# Tuning a nanobody against a bacterial peptidyl-prolyl cis-trans isomerase

The target, a bacterial peptidyl-prolyl cis-trans isomerase: MKKHIFLTALFALIFSLFSHATNVILHTNQGDIVIELDEKNAPISSQNFLQYSQSGFYNGTIFHRVIDGFMIQGGGFSSGMQKKTTHDPIKNEANNGLKNIAGSVAMARTADPHSATSQFFINLVDNTFLNHTAETEQGWGYAVFGKVVEGMDIVNKIAKVQTGRQGFHRDVPK

The starting nanobody, numbered sequentially along its chain: QVQLVESGGGLVQAEGSLRLSCLVSGDVSDILFMGWYRQAPGKQREFVARIYSDGSTKYADSVRGRFTISKDNSKKTLYLQMGSLQPEDTAVYYCRLVSLSDYWGQGTQVTVSS

Structure prediction before any mutation:
């Protein structure tokens, strides 16, 4: 979608032409969220997210798991909680030095550390217990690959959604 | 099958204390955090306290300094020590376990009389 970040000097303009951040805009019913990808430190996860984004895979998906004070998670289910078919899983890049701080975006996965596909989450607070500590099932952590650069107020609004009548069984946004 | 069973609720006078327990049964792996939530009549369920897998804790402002969350991994039990209880602490208290799935207990009633 719309992608641009500029450094603002003539020398910086030349540098910007060789290096620029990729942004993805999530158009939600609560407003827009702009995510800047960290392709340098999380190339596999960033490219994976871009491929799903560019193919239209995320269109019509919901934030199906919302836990206030923790994170919001989406990218795997359409409305009505129907799971979408994904490509093969990617390896876990959580050992890349990026931390699960407020506003960061990370790959969701199963208990297998190398099982992430399309699902991602946005950290609402610093979640240091999600960070990589060891290459073990317990210590792999969750791979950060980007950060929210615009629309954190929209993220926080989504986080306040309670499981209402539509989500009697889980913390599911509308 | 994971199950959460709360106990320790009851009726207590203002300024009193209660200790809630939450026994976790079943295979529990990859716990991200456990916590306590409460719901007073006619109000939305609210966060009370949380303990993360690394042992760090968080508290709602309304209970900070009065409540203490802890866990005993050998007994698979989460605790909430509630001190200096006030009538506004009256609610059903729910245990929550967050892993790859979300689990909730059935709740235990705490009633604080003035």
């Amino acid at each position: 979608m719309k992608k641009h970040i500029f450094l603002t000097a003539l020398f910086a303009l030349i540098f910007s032409l060789f290096s620029h951040a990729t942004n993805v805009i999530l158009h939600t019913n609560q407003g827009d969220i702009v995510i800047e990808l960290d392709e340098k430190n999380a190339p596999i996860s960033s490219q994976n997210f871009l491929q799903y984004s560019q193919s239209g895979f995320y269109n019509g998906t919901i934030f199906h798991r919302v836990i206030d004070g923790f994170m919001i998670q989406g990218g795997g289910f359409s409305s009505g909680m129907q799971k979408k078919t994904t490509h093969d899983p990617i390896k876990n890049e959580a050992n890349n030095g990026l931390k699960n701080i407020a506003g960061s975006v990370a790959m969701a996965r199963t208990a297998d550390p190398h099982s992430a596909t399309s699902q991602f989450f946005i950290n609402l607070v610093d979640n240091t217990f999600l960070n990589h500590t060891a290459e073990t099932e317990q210590g792999w952590g969750y791979a950060v690959f980007g950060k929210v650069v615009e629309g954190m107020d929209i993220v926080n609004k989504i986080a306040k959604v309670q499981t209402g009548r539509q989500g009697f069984h889980r913390d599911v946004p509308k | 099958q994971v199950q959460l069973v709360e106990s320790g609720g009851g009726l207590v006078q203002a300024e009193g204390s209660l200790r809630l327990s939450c026994l976790v049964s079943g295979d529990v792996s990859d716990i991200l955090f456990m916590g306590w939530y409460r719901q007073a009549p006619g109000k939305q369920r609210e966060f009370v306290a949380r303990i993360y897998s690394d042992g760090s804790t968080k508290y709602a402002d309304s209970v900070r300094g009065r409540f203490t969350i802890s866990k005993d991994n050998s007994k698979k039990t989460l605790y909430l020590q509630m001190g200096s209880l006030q009538p506004e602490d009256t609610a059903v208290y729910y245990c929550r376990l967050v892993s790859l799935s979300d689990y909730w207990g059935q709740g235990t009633q705490v009633t604080v009389s003035s």

All structures and outcomes here were computed rather than measured, and real binding may differ.

## Design 1: F33Y

The binder's Phe33, in CDR1, rested against the target's Phe70. With F33Y introduced, the predicted affinity held steady.

The nanobody docked differently, with Tyr33 lying against the target's Gly69 and hydrogen bonding to the backbone of Asp68. Trading an aromatic contact for a polar one apparently came out even, and the starting design remained the running best.

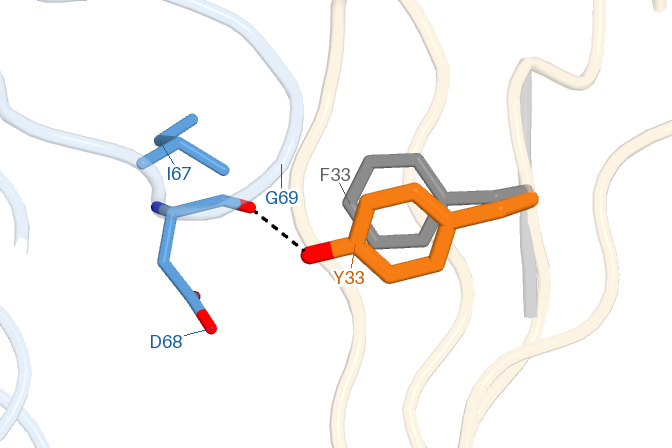
F33Y near the target's Ile67, Asp68 and Gly69, with the old binder laid onto the new pose, the old side chain gray, the new one orange and target residues blue. Dashes in these pictures mark polar contacts in a single prediction; the text counts only contacts that most of the models share.

## Design 2: Y52I

In CDR2, the binder's Tyr52 leaned on the target's Phe129. By the model's reckoning, the Y52I variant was as good a binder as the running best.

Ile52 still met Phe129, suggesting that this contact did not require a ring. The binder moved, bringing its framework residues Tyr37 and Phe47 to the target's Asp68 while its Asp54 left Phe129. The substitution was not kept.

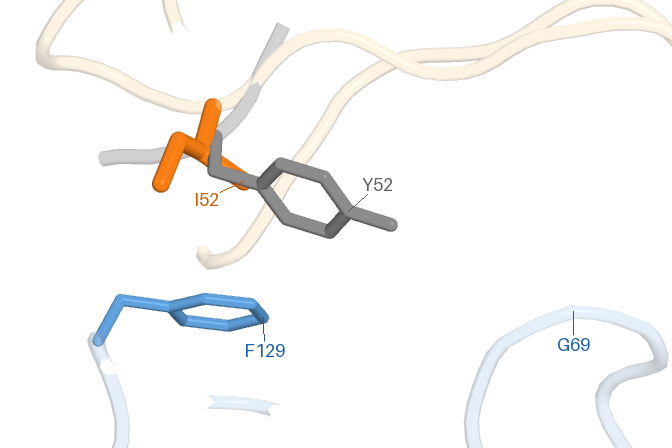
Y52I beside the target's Gly69 and Phe129.

## Design 3: L32F

Leu32, in the binder's CDR1, touched the target's Phe70 and Tyr142. The predicted binding verdict on L32F was an improvement.

Phe32 kept both neighbors and also reached the target's Phe129 and Leu130. Elsewhere in the binder, Val98 gained contact with Phe70 and Asp54 lost Phe129. The larger ring probably covered more of this hydrophobic patch, and the variant became the running best.

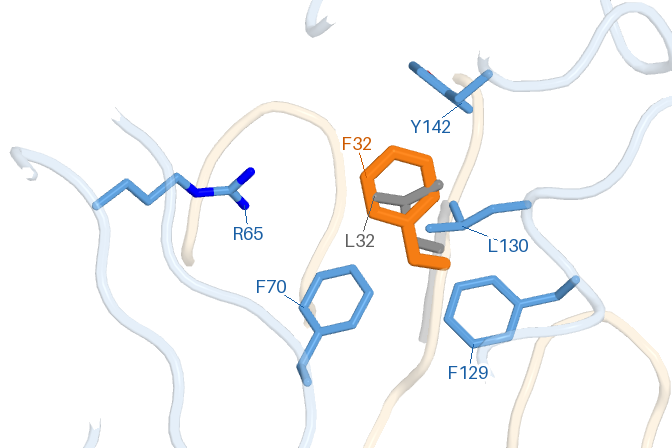
L32F among the target's Phe70, Phe129, Leu130 and Tyr142.

## Design 4: F32V

The next substitution replaced that same Phe32, nestled among the target's Phe70, Phe129, Leu130 and Tyr142. The model suggested that F32V left affinity lower than before.

No reliable docking emerged. Valine may have been too short to span the patch with the rest of the binder as it stood, and Phe32 stayed.

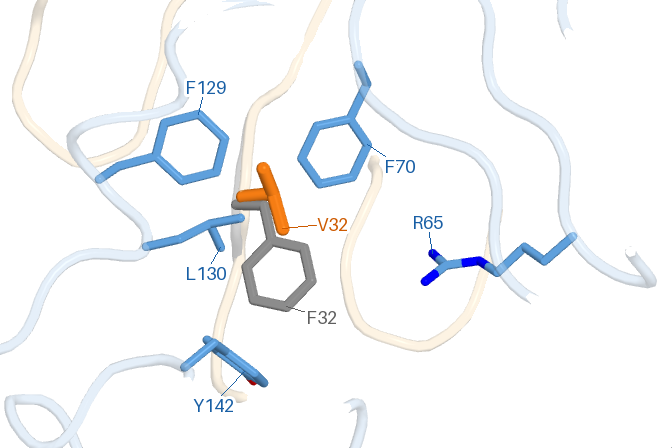
F32V laid onto the earlier design's pose, near the target's Phe70, Phe129, Leu130 and Tyr142.

## Design 5: Y52N

The binder's Tyr52 still lay against the target's Phe129. At a quick pass, Y52N seemed binding-neutral in the prediction.

Asn52 maintained that contact, and the binder's Arg50 gained a hydrogen bond to the target's Asn127. The position evidently tolerated a small polar side chain, but the running best was unchanged.

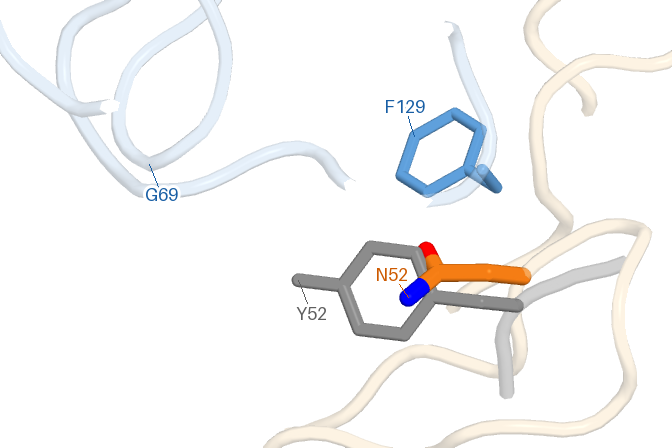
Y52N next to the target's Gly69 and Phe129.

## Design 6: Y52I and D102S

This design paired Y52I, facing the target's Phe129, with D102S in CDR3, where Asp102 formed a salt bridge with the target's Arg65. According to the prediction, the variant bound no differently from the running best.

Ile52 held on to Phe129, while Ser102 lost the bridge and only grazed the target's Asp171. The binder resettled with its Tyr37 and Phe47 against Asp68, which may have offset the loss. Neither substitution was retained.

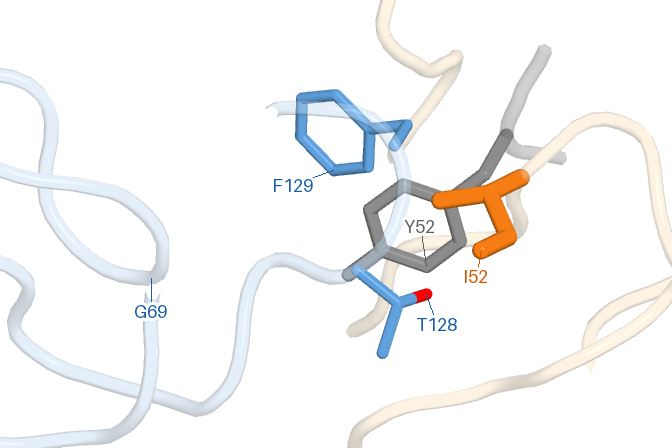
Y52I with the target's Gly69, Thr128 and Phe129.

## Design 7: S101E

Ser101, in the binder's CDR3, just brushed the target's Arg65. With S101E introduced, the computed affinity stayed level.

Glutamate can pair with arginine, but Glu101 made only the same glancing contact, which probably explains why little changed. Ser101 remained.

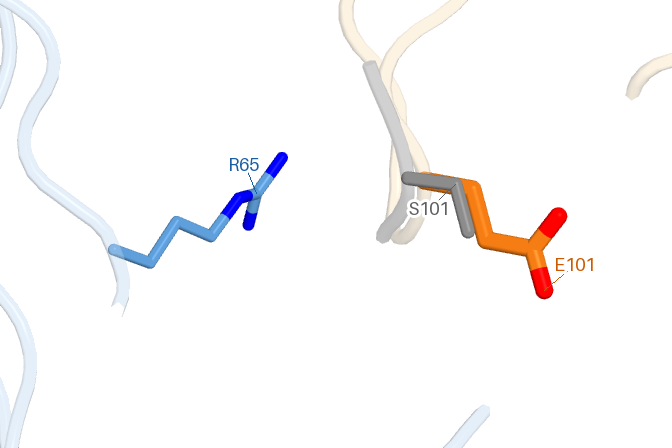
S101E near the target's Arg65.

## Design 8: F33Y and R96N

The binder's Phe33 sat against the target's Phe70, and its CDR3 residue Arg96 against Ile67. By the model's reckoning, combining F33Y and R96N made a weaker binder than the running best.

Tyr33 merely skimmed the target's Arg170, and Asn96 found no lasting partner. As the binder slid, its Phe32 lost Leu130 and Tyr142, and its Arg50 lost a hydrogen bond to the Gly69 backbone. Giving up both nonpolar contacts was the likely cost, though the blame could not be divided. The pair was dropped.

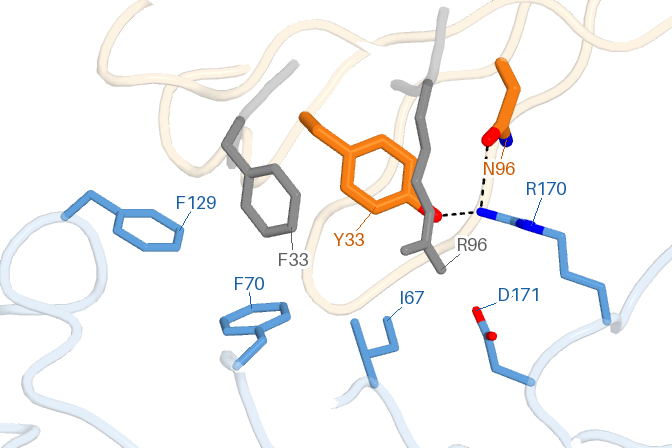
F33Y and R96N with the target's Ile67, Phe70, Phe129, Arg170 and Asp171.

## Design 9: S99A and L100R

In the binder's CDR3, Ser99 made a backbone hydrogen bond to the target's Arg65, and Leu100 touched Thr110 and Ala111. The predicted binding verdict on S99A with L100R was no change.

Ala99 preserved the bond, which needed no serine hydroxyl. Arg100 kept leucine's contacts and added a backbone hydrogen bond to Arg65, but brought positive charge close to the target's Arg109. These effects may have canceled, and the running best stood.

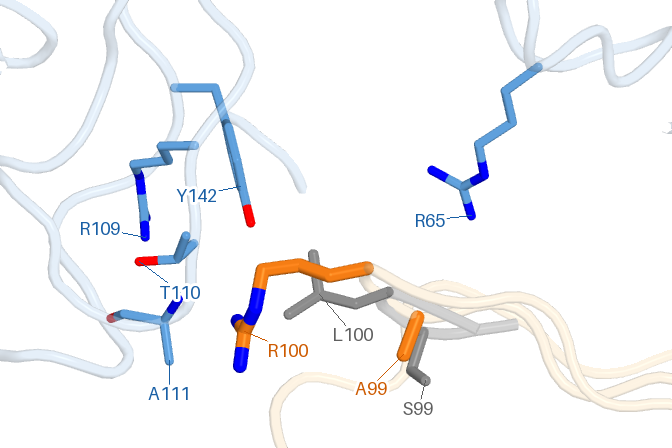
S99A and L100R near the target's Arg65, Arg109, Thr110 and Ala111.

## Design 10: F32V and Y52N

Here F32V and Y52N came together, replacing the binder's Phe32, which spanned the target's hydrophobic patch, and Tyr52, which touched Phe129. The model suggested that the pair left affinity higher than before.

Val32 contacted Phe70 and Phe129, and Asn52 stayed on Phe129. The binder repositioned, giving up the contacts of Val98 with Phe70 and of Leu100 with Thr110 and Ala111. In exchange, its Tyr37 hydrogen bonded to the backbone of the target's Asp68, while its Phe47 pressed against Asp68 and bonded to it through the main chain.

Separately, F32V had hurt the prediction and Y52N had been neutral, so the gain belonged to the combination. Shrinking both side chains perhaps let the framework settle closer. This became the running best.

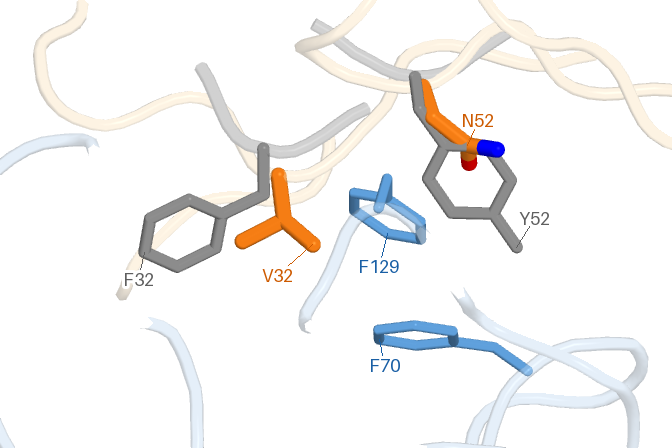
F32V and Y52N by the target's Phe70 and Phe129, with the old binder laid onto the new pose.

## Design 11: N52D and S101T

The binder's Asn52 touched the target's Phe129, and Ser101 sat at the fringe of Arg65. At a quick pass, N52D with S101T seemed to hurt predicted binding badly.

The model could not place the binder with confidence. A charge against Phe129 may have been costly, but the threonine could also have contributed. Both were discarded.

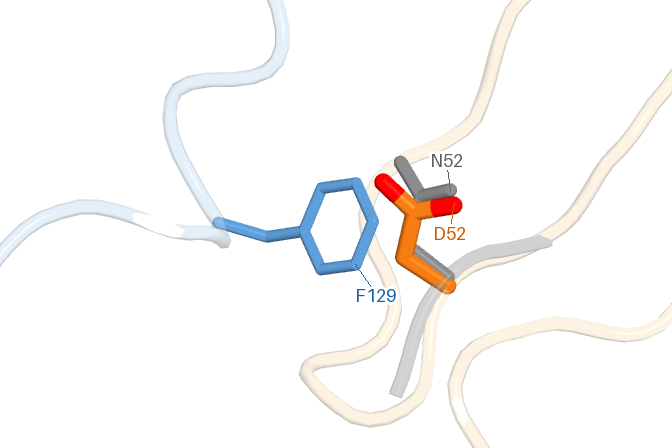
N52D laid onto the earlier design's pose, beside the target's Phe129.

## Design 12: N52R and Y103W

N52R again changed the binder residue facing the target's Phe129, while Y103W replaced a CDR3 tyrosine with no consistent target contact. According to the prediction, this variant bound far worse than the running best.

Its placement was uncertain too. A long, charged arginine might have suited the hydrophobic patch poorly, although the tryptophan's effect was not isolated. Neither went forward.

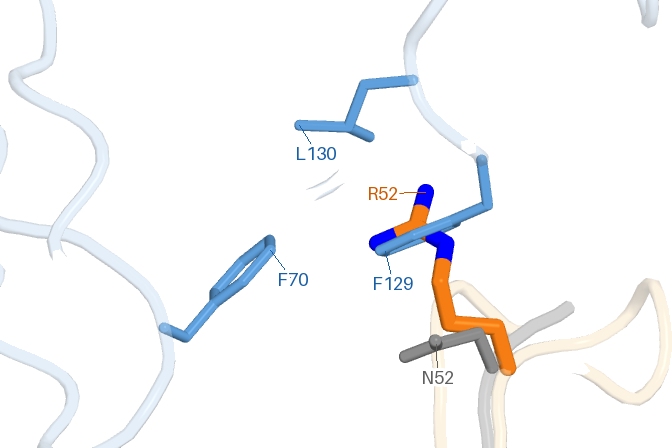
N52R laid onto the earlier design's pose, near the target's Phe70, Phe129 and Leu130.

## Design 13: S101E

S101E was now tried on the binder carrying Val32 and Asn52, where Ser101 still only grazed the target's Arg65. With it introduced, the predicted affinity fell sharply.

No dependable complex emerged, even though the same substitution had been neutral in design 7. The contacts did not explain the difference, and the running best kept its serine.

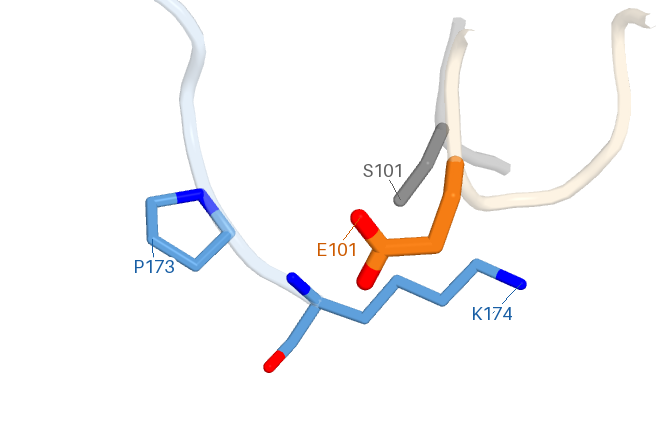
S101E laid onto the earlier design's pose, with the target's Pro173 and Lys174.

## Design 14: D30V and F33M

In the binder's CDR1, Asp30 lightly touched the target's Ala111, and Phe33 lay against Ile67 and Phe70. By the model's reckoning, D30V with F33M gave a much weaker binder than the running best.

The docking was again unresolved. Flexible methionine may have been a poor stand-in for the flat ring, but D30V could not be ruled out as the cause. Both were set aside.

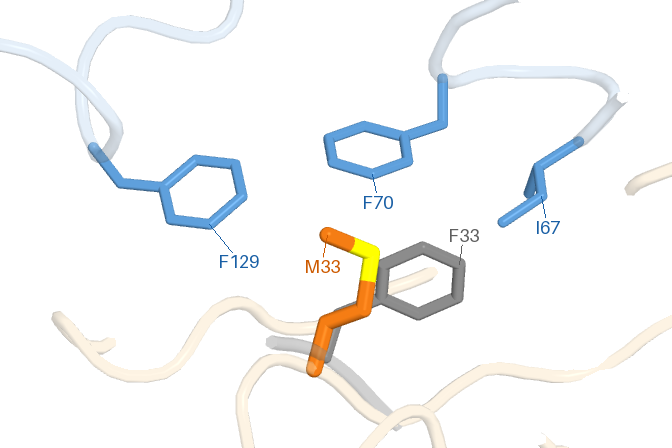
F33M laid onto the earlier design's pose, near the target's Ile67, Phe70 and Phe129.

## Design 15: D30Y and K58G

The binder's Asp30 skimmed the target's Ala111, while Lys58 in CDR2 lay along Val125 and hydrogen bonded to the Asp126 backbone. The predicted binding verdict on D30Y with K58G was a decline.

Tyr30 contacted Ala111 and hydrogen bonded to the target's Glu137, but Gly58 made no stable contact. Removing the side chain at 58, and perhaps loosening the backbone, may have outweighed those gains. The pair was not adopted.

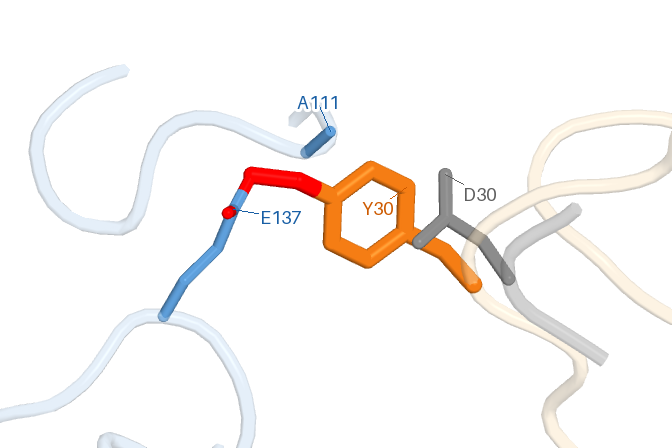
D30Y beside the target's Ala111 and Glu137.

## Design 16: K58L and S101E

K58L replaced the binder's lysine at the target's Val125 and Asp126, and S101E replaced the serine bordering Arg65. The model suggested that together they raised affinity.

Leu58 only brushed Gly69 and Val125, without lysine's hydrogen bond, and Glu101 stayed marginal at Arg65. Since S101E alone had fared badly on this background, K58L apparently made the difference, though it was never tried by itself. These faint contacts did not explain the gain. Both substitutions entered the running best.

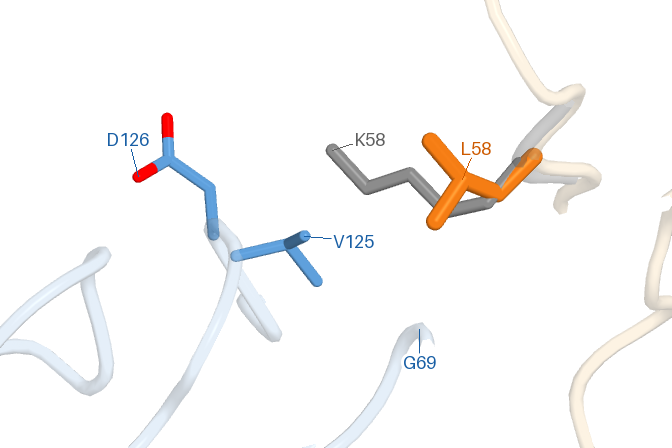
K58L near the target's Gly69, Val125 and Asp126.

## Design 17: S53F

Ser53, in the binder's CDR2, made only slight contact with the target's Phe129. At a quick pass, S53F seemed to help predicted binding.

Phe53 settled against Phe129, probably burying more of that aromatic surface than serine could. Farther away, the binder's framework residue Gln44 gained a hydrogen bond to the backbone of the target's Lys160. The substitution was kept.

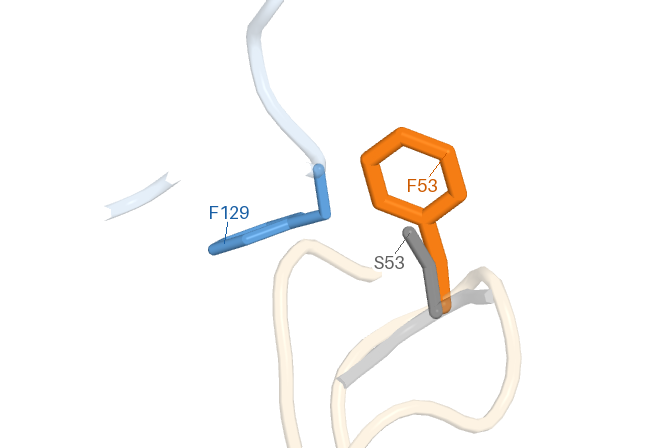
S53F next to the target's Phe129.

## What this target wants from a binder

Design 17 was the best overall, with a confidently modeled interface and predicted binding far better than at the start. It differed from the starting nanobody by L32V, Y52N, S53F, K58L and S101E.

Its sequence: QVQLVESGGGLVQAEGSLRLSCLVSGDVSDIVFMGWYRQAPGKQREFVARINFDGSTLYADSVRGRFTISKDNSKKTLYLQMGSLQPEDTAVYYCRLVSLEDYWGQGTQVTVSS

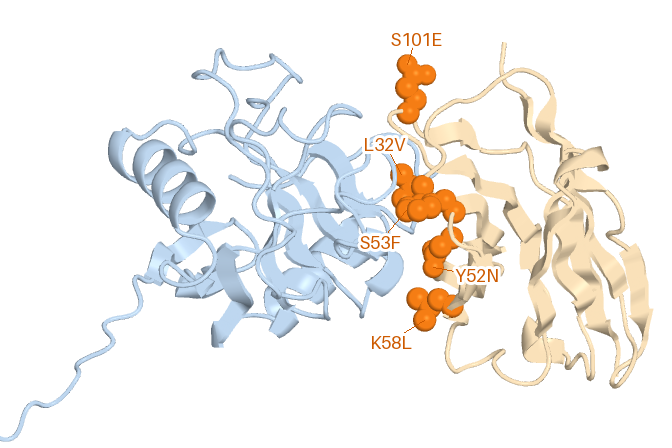
The whole final complex, with the target pale blue, the binder pale orange and side chains that differ from the start as orange spheres.

The predictions favored mostly nonpolar cover for the target's Ile67, Phe70 and Phe129. In the binder, that meant aromatic rings at 33 and 53, and a hydrophobic residue at 32 matched to its surroundings: phenylalanine alongside Tyr52, or valine alongside the small, neutral Asn52. The binder's Arg96 and Val98 also covered Ile67, and its Leu58 rested on Val125 in the final model.

Around this core, the favored design had polar anchors, many involving backbone atoms. The binder's Tyr37 and Phe47 held the target's Asp68, Arg50 bonded to Gly69 and Asn127, and Gln44 and Arg45 reached Lys160 and Thr163. The binder's Ser99 and Asp102 engaged Arg65, although both appeared replaceable in an earlier background.

The predictions disfavored designs with a charge at binder position 52, methionine at 33, glycine at 58 or asparagine at 96, though each came with a second substitution. They also argued against judging a substitution out of context: Val32 and Glu101 each lowered predicted binding when introduced alone into one background, yet both belonged to the best design.